Mutating a minibinder against a putative phage head-tail adaptor

A leucine on a helix of the target, ringed by side chains from the binder, marks the site examined here. The target is a putative SPP1-family phage head-tail adaptor from Hyphomicrobiales, possibly just one domain of it, and the binder is a three-helix protein of 64 residues. All structures and binding changes come from a computational model, and none is measured.

Target sequence: MSATALSALALRFYARPATRERIDGSWQGGRWTEGIPVREPIRAVLQSTQEKDLSQLPEGERAEIYRVIWSEAELRTSDDGSARAADIVITEQGDRYRIIQSVPRREGGFTRAIGEKVDDRGRRIGGR

Starting binder: MDEKEILRLVEEFMELNKGNPEYLKEFKKILEEVAKSNSDEKWDQLKDELKAWIDYFKELKKKQ

The two are predicted to dock like this:
Amino acid sequence: MSATALSALALRFYARPATRERIDGSWQGGRWTEGIPVREPIRAVLQSTQEKDLSQLPEGERAEIYRVIWSEAELRTSDDGSARAADIVITEQGDRYRIIQSVPRREGGFTRAIGEKVDDRGRRIGGR
Amino acid sequence: MDEKEILRLVEEFMELNKGNPEYLKEFKKILEEVAKSNSDEKWDQLKDELKAWIDYFKELKKKQ
Repeated sequence: MSATALSALALRFYARPATRERIDGSWQGGRWTEGIPVREPIRAVLQSTQEKDLSQLPEGERAEIYRVIWSEAELRTSDDGSARAADIVITEQGDRYRIIQSVPRREGGFTRAIGEKVDDRGRRIGGR
Repeated sequence: MDEKEILRLVEEFMELNKGNPEYLKEFKKILEEVAKSNSDEKWDQLKDELKAWIDYFKELKKKQ
């Protein structure tokens, strides 16, 4: 039994439909050029963050803007070197979460990620 | 390994999920595998997972 067995089981029984929105861009002539959004159906469980998660987050005292996201789908953070934007997970309710941390759990066949809530333009809620 | 806390978490997990017998059947298989392991480390790992998923199921109950 692996350390991930209970989490894999929870995904099997409780994951809900969601959408992964992925926007890749490229540098062209020294300018960032935004690509077209690609949306794919995924299944995910979202839950509140725990104290250990919050201590590592830039606005950890605002726990309500973060969610832990579990999914069998790949969930990417941003990467400036490859011009990669972070994935956005859109819930059944239409809430949008930009992926800010992502840890694959290969032995369980899933990813555990942390998303921060964003508006329909991709800006952090209550942006400062 | 804290046996008393782990038993409390197992009891709470099972109570929260008493309406889903197929899920509990699979959970009991996980418990049996951890018990057979004789590994304090695996019990500690299960404890951590229990805490995380108990919080999730408590949230689900609040939405009812």

The site combines the target's helical L6, L9, A10, R12, F13 and Y14 with strand residues V45, Q47 and W70 and nearby loops. Binder helix 2 lies along the target helix, while helix 3 also reaches the strands. Mutations always refer to the binder, and each variant is built on, and compared with, the best design so far.

1. N17Q+E26D is predicted to impair binding severely. In the starting binder, N17 on helix 1 hydrogen-bonds to target Y14, while E26 on helix 2 lies against target L9 and F13 and forms a salt bridge with R12. Both mutations keep the functional group but change its reach, which may spoil these polar pairings. The variant has no reliable modelled pose, so this remains an inference.

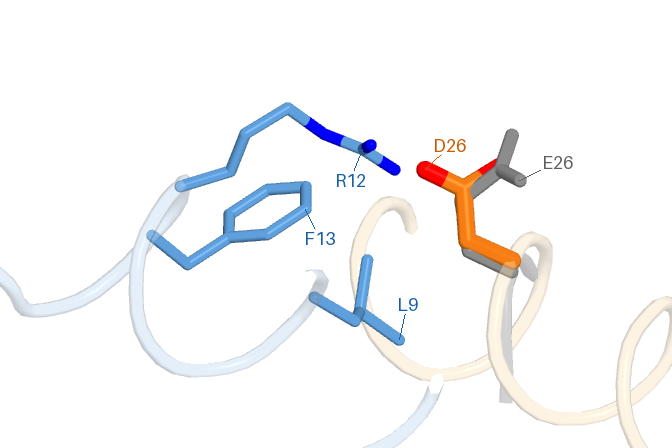
E26D beside target L9, R12 and F13, with the old side chain gray, the new one orange and target residues blue. Throughout, dashed lines are the polar contacts of just the one model drawn; a bond that most other predictions lack is treated as absent in the text.

2. Y23L+F57Y gives a predicted loss. Y23 on helix 2 spans target L9, A10, F13 and Y14, whereas leucine reaches only L9 and F13. Position 57 on helix 3 touches target Y14 with either ring. The binder's N20 also loses its hydrogen bond to Y14, and the salt bridge with target R12 passes from E26 to E22. Poorer coverage of the hydrophobic patch is a plausible cause.

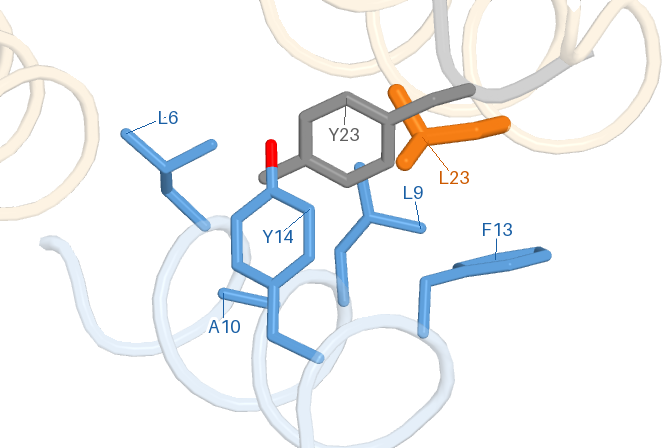
Y23L with target L6, L9, A10, F13 and Y14.

3. F27Y+Y56R is predicted to bind far more weakly. F27 on helix 2 rests on target L6, and Y56 on helix 3 covers target Y14, V45 and Q47. A hydroxyl beside the leucine, or a flexible cation replacing a flat ring, could be costly, but the model cannot place this variant with confidence.

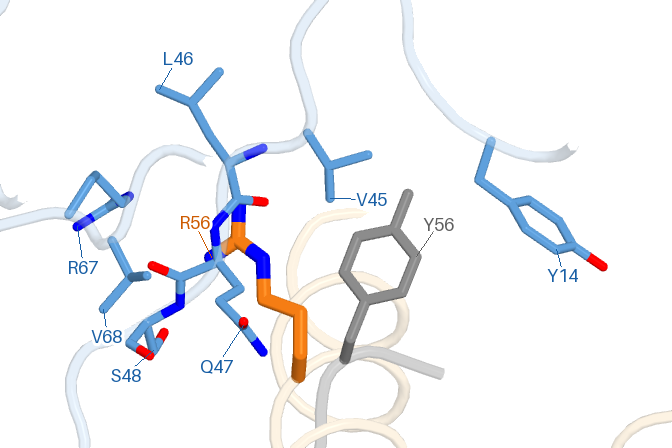
Y56R laid onto the earlier design's pose, with target residues including Y14, V45 and Q47.

4. E22R+Y23F is predicted to improve binding and becomes the best design so far. On helix 2, F23 keeps the tyrosine's contacts with target L9, A10, F13 and Y14, so the hydroxyl appears dispensable. R22 leans on target F13 as the glutamate did, while the binder's E26 loses its hold on target R12 and F13. A less polar ring may suit the patch, and arginine can pair favorably with an aromatic face, but the contacts do not explain the gain or assign it to either mutation.

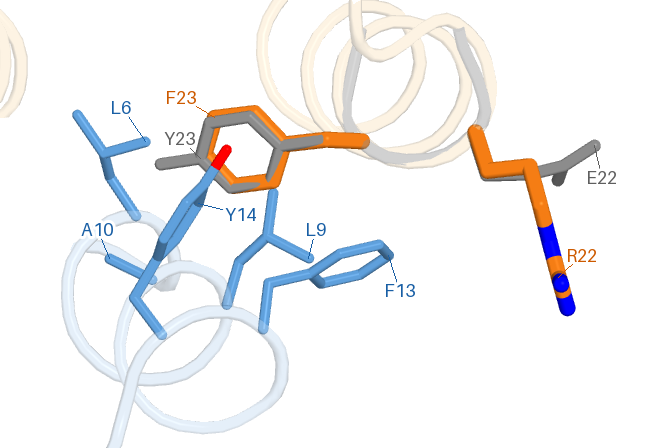
Y23F and E22R with target L6, L9, A10, F13 and Y14.

5. With R22F+E59T, the modelled interaction gets much weaker. F22 still touches target F13, but T59 near the end of helix 3 loses the glutamate's hydrogen bonds to the backbone and side chain of target S48, probably because it is too short. Binder D55 also releases target Q50, and Y56 and L60 leave target Y14, suggesting that this end of the helix loosens.

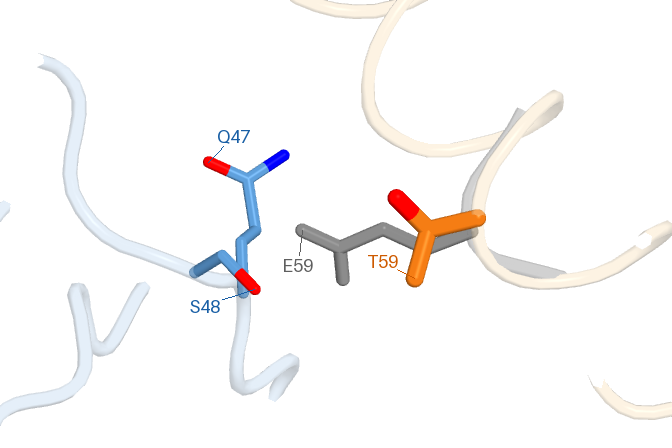
E59T near target Q47 and S48.

6. M14V leaves predicted binding essentially unchanged. Neither methionine nor the smaller, branched valine at this helix 1 position makes lasting contact with the target, and the mutation is not kept.

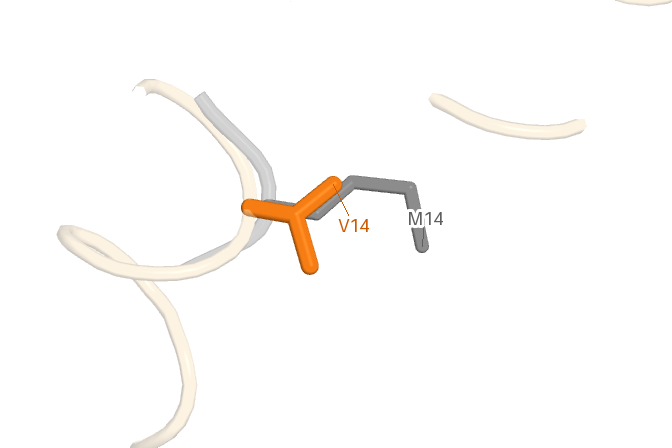
M14V, with no target residue close enough to draw.

7. G19D makes little difference to predicted binding. Glycine in the loop between helices 1 and 2 has no stable target contact, and the added carboxylate finds no partner either. Glycine stays.

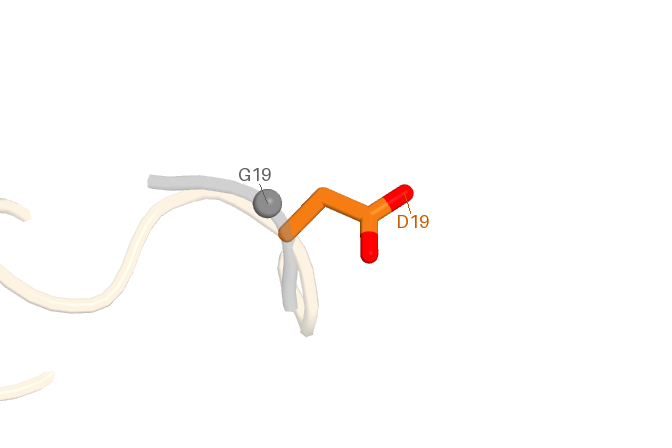
G19D, with no target residue near enough to show.

8. R22N+Y56S brings a large predicted loss. N22 remains against target F13, but S56 keeps only target Q47, giving up the ring's packing on Y14 and V45. Binder N20 loses its hydrogen bond to target Y14, and F23 leaves target A10. Serine probably leaves too much nonpolar surface uncovered, although losing the arginine may also contribute.

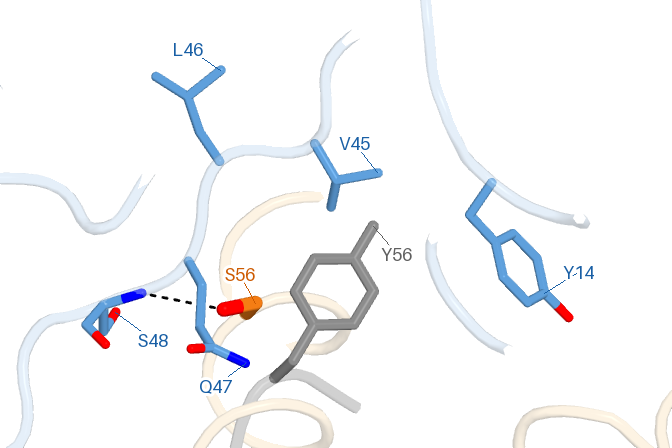
Y56S with target Y14, V45, L46, Q47 and S48.

9. For N20I+Y56H, predicted binding is reduced. Isoleucine in the binder's loop cannot make asparagine's hydrogen bond to target Y14 and settles against target F13 instead. The smaller ring of H56 retains target V45 and Q47 but misses Y14. Both mutations withdraw from the same target tyrosine, which suggests that it matters.

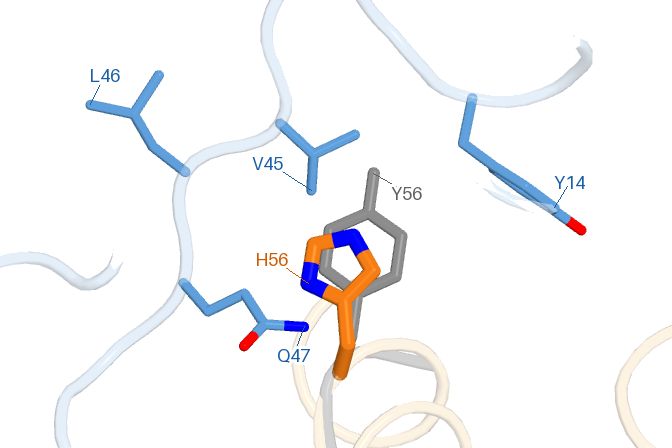
Y56H with target Y14, V45, L46 and Q47.

10. F13V+I30K is predicted to weaken binding. The binder's F13 on helix 1 reaches target L6, which valine does not. On helix 2, I30 packs against target A5 and L9, while lysine keeps only A5. Binder L46 also leaves target L6. E26 regains its salt bridge with target R12, but this apparently cannot offset the thinner hydrophobic packing.

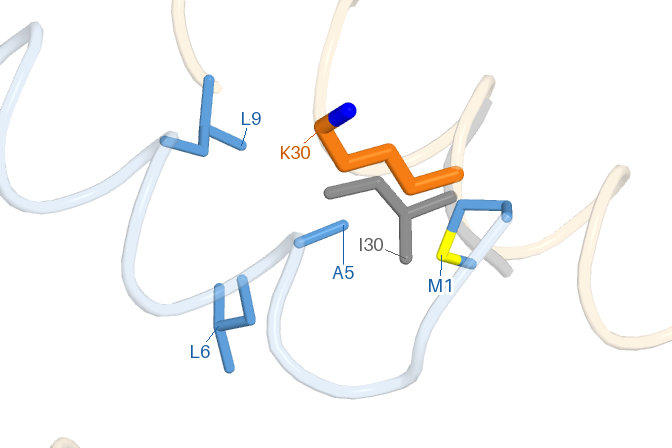
I30K with target M1, A5, L6 and L9.

11. N20D+F23L is predicted to bind much more weakly, and no dependable pose emerges. Aspartate puts a charge where the binder's neutral N20 hydrogen-bonds to target Y14, and leucine removes the ring spanning target L9, A10, F13 and Y14. Leucine at 23 again accompanies a loss, consistent with a preference for an aromatic, though in both cases it has a companion mutation.

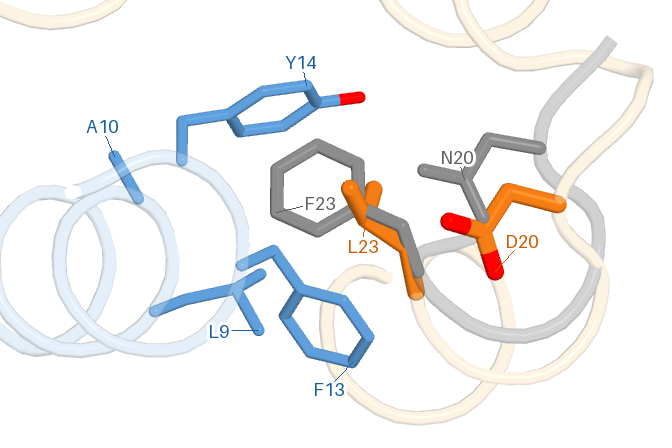
F23L and N20D with target L9, A10, F13 and Y14.

12. A52I yields a predicted gain and is carried forward. This helix 3 position keeps its backbone-mediated hydrogen bond with target Q47, and the larger side chain now reaches target W70. Binder E26 and E49 also pick up packing on target F13 and A3, respectively. The mutation stands alone, so the gain is its own, probably from filling space beside the tryptophan.

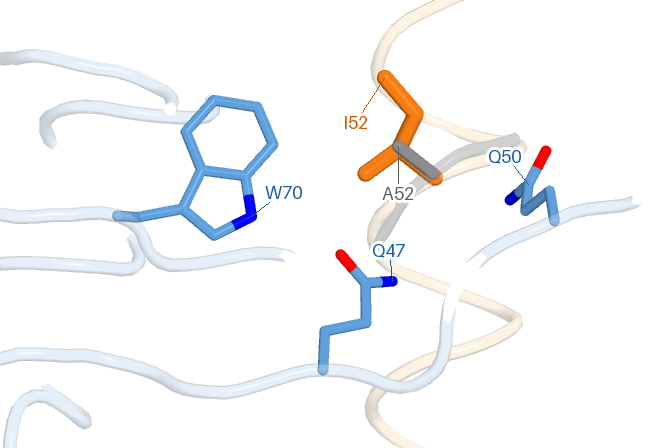
A52I with target Q47, Q50 and W70.

13. E26Y+L50N sharply reduces predicted binding. In the best design so far, E26 again pairs with target R12 and touches L9 and F13, while L50 on helix 3 packs against target L6. Tyrosine removes the charge and adds bulk, and asparagine brings a polar amide to a nonpolar contact. Either could be harmful, but the variant's pose is too uncertain to tell.

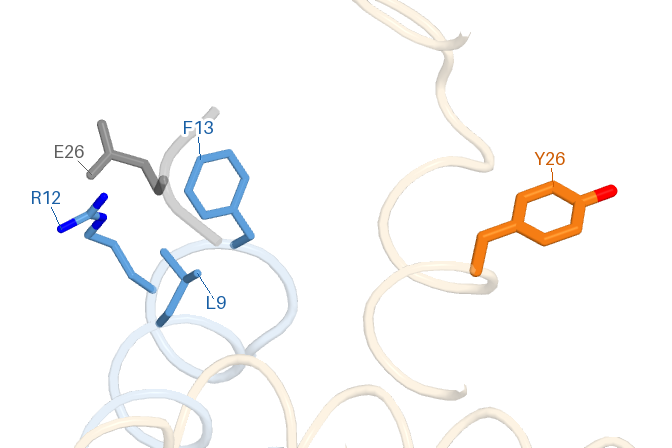
E26Y laid onto the earlier design's pose, with target L9, R12 and F13.

14. With Q45E, predicted binding is about the same. Glutamine and glutamate on helix 3 both rest against target A3, so this edge contact seems indifferent to the charge. Glutamine stays.

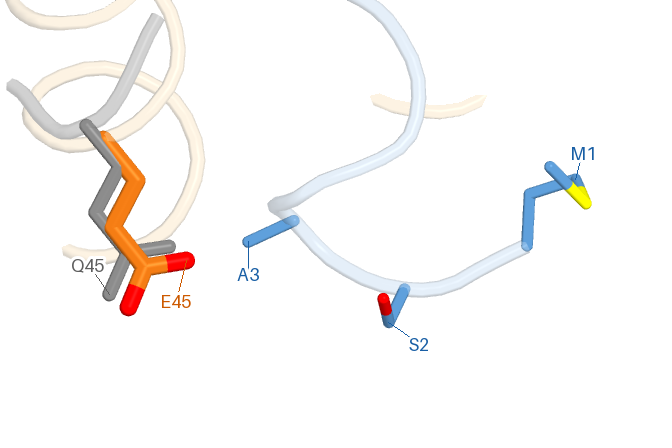
Q45E near target M1, S2 and A3.

15. K42A has no clear effect on predicted binding. The lysine on helix 3 only grazes target M1, and alanine gives up that marginal contact at no apparent cost. It is not adopted.

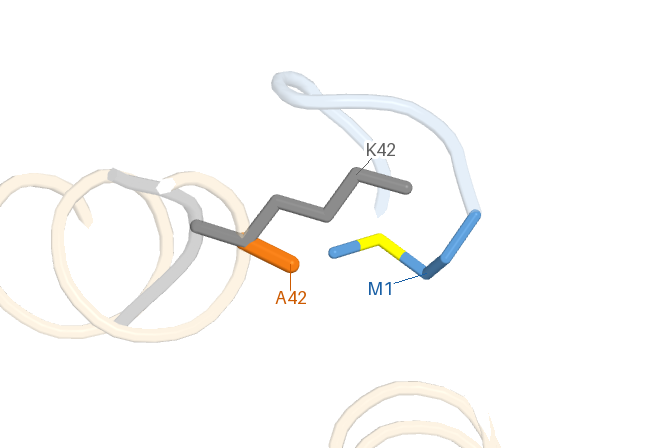
K42A near target M1.

16. Under Q45S+I52Q, the modelled interaction holds roughly steady. S45 still touches target A3. Q52 preserves the hydrogen bond with target Q47 and the packing on W70, and adds a hydrogen bond to target R112, while binder I30 slips off target L6. Reaching the tryptophan may matter more than being strictly hydrophobic. Neither mutation is kept.

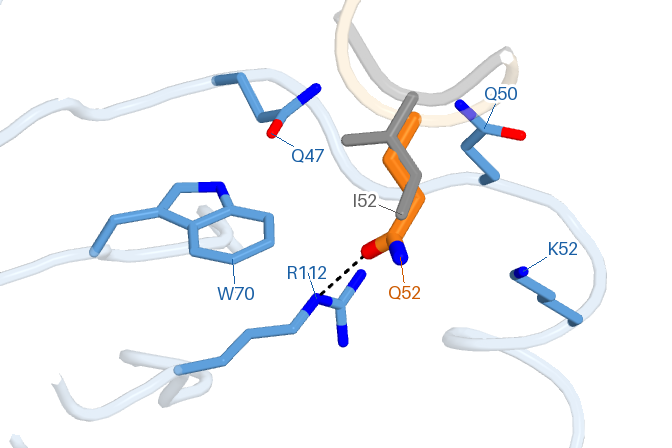
I52Q with target Q47, Q50, K52, W70 and R112.

17. K58R leaves predicted binding much as it was. The exchange preserves a positive charge on helix 3, and neither side chain engages the target persistently, so lysine remains.

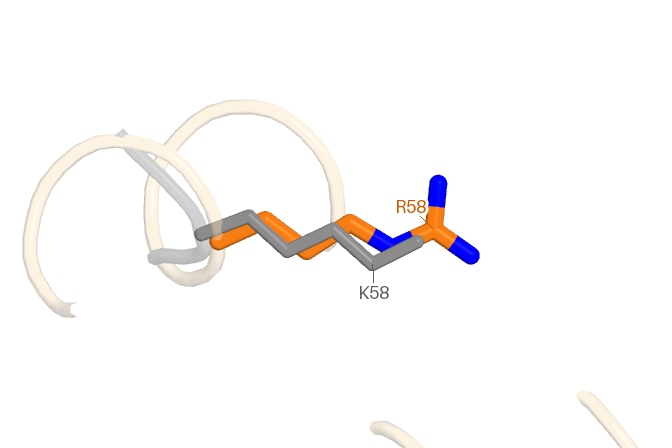
K58R, with no target residue close enough to appear.

18. D55S is neutral for predicted binding and is not retained. Aspartate on helix 3 hydrogen-bonds to target Q50, whereas serine merely brushes Q47 and Q50. The bond seems to be worth little, perhaps because water can replace it.

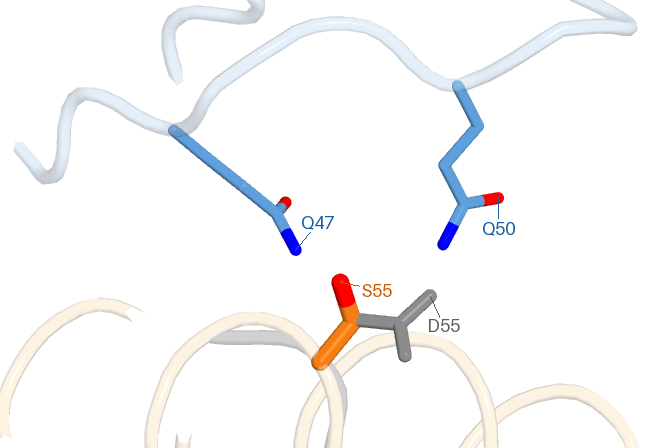
D55S near target Q47 and Q50.

19. F27I+E49L is predicted to impair binding greatly. E49 on helix 3 hydrogen-bonds to the backbone of target L6 and S7 and to the S7 side chain, an arrangement that suits a carboxylate at the start of a helix. Leucine touches target A3 and L6 but cannot make those bonds. Meanwhile, I27 contacts target L9 instead of the phenylalanine's L6, and binder I30 leaves L6 too. Both the lost bonds and the lost packing may contribute.

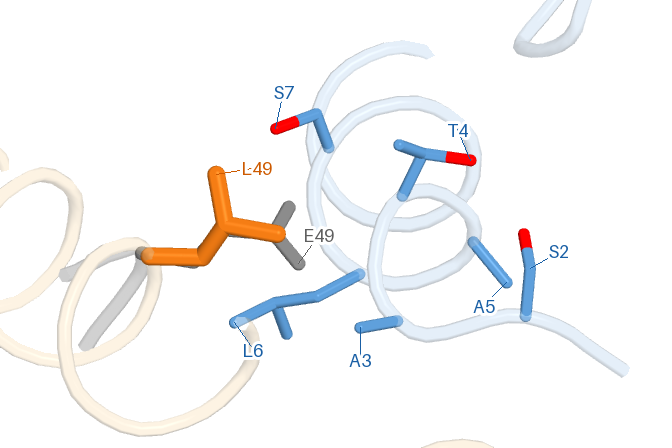
E49L with target S2, A3, T4, A5, L6 and S7.

The best design overall carries E22R+Y23F+A52I. It has a confidently modelled interface and is predicted to bind far more tightly than the starting binder.

Final binder: MDEKEILRLVEEFMELNKGNPRFLKEFKKILEEVAKSNSDEKWDQLKDELKIWIDYFKELKKKQ

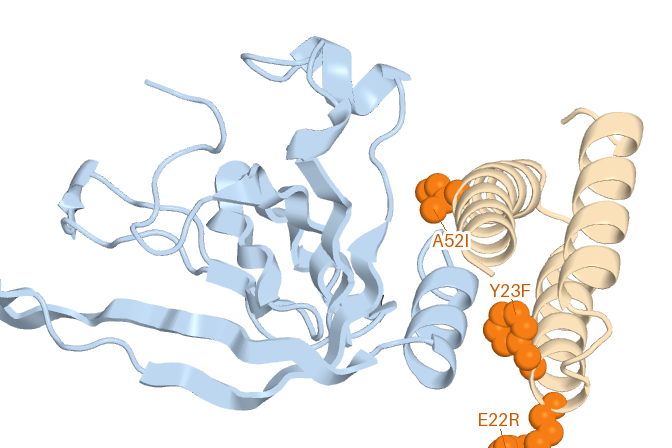
The final complex, with the target pale blue, the binder pale orange and side chains that differ from the start as orange spheres.

The predictions favor a binder that encloses target L6 in hydrophobic side chains, here F13, F27, I30, L46, L50 and W53. They also favor large rings at binder position 23, across target L9, A10, F13 and Y14, and at 56, across target Y14, V45 and Q47. Position 52 benefits from a side chain long enough to reach target W70, the only gain traced to a single mutation, and arginine at 22 fits beside target F13.

Around this core, the favored polar residues are binder N20 for target Y14, E26 near R12, E49 for the L6 and S7 backbone, and E59 for S48. Binder positions 14, 19, 42, 45, 55 and 58 tolerate the changes tried. The predictions argue against shrinking the rings, placing polar groups in the leucine's pocket or replacing those glutamates, although every loss comes from paired mutations, which leaves each residue's share uncertain.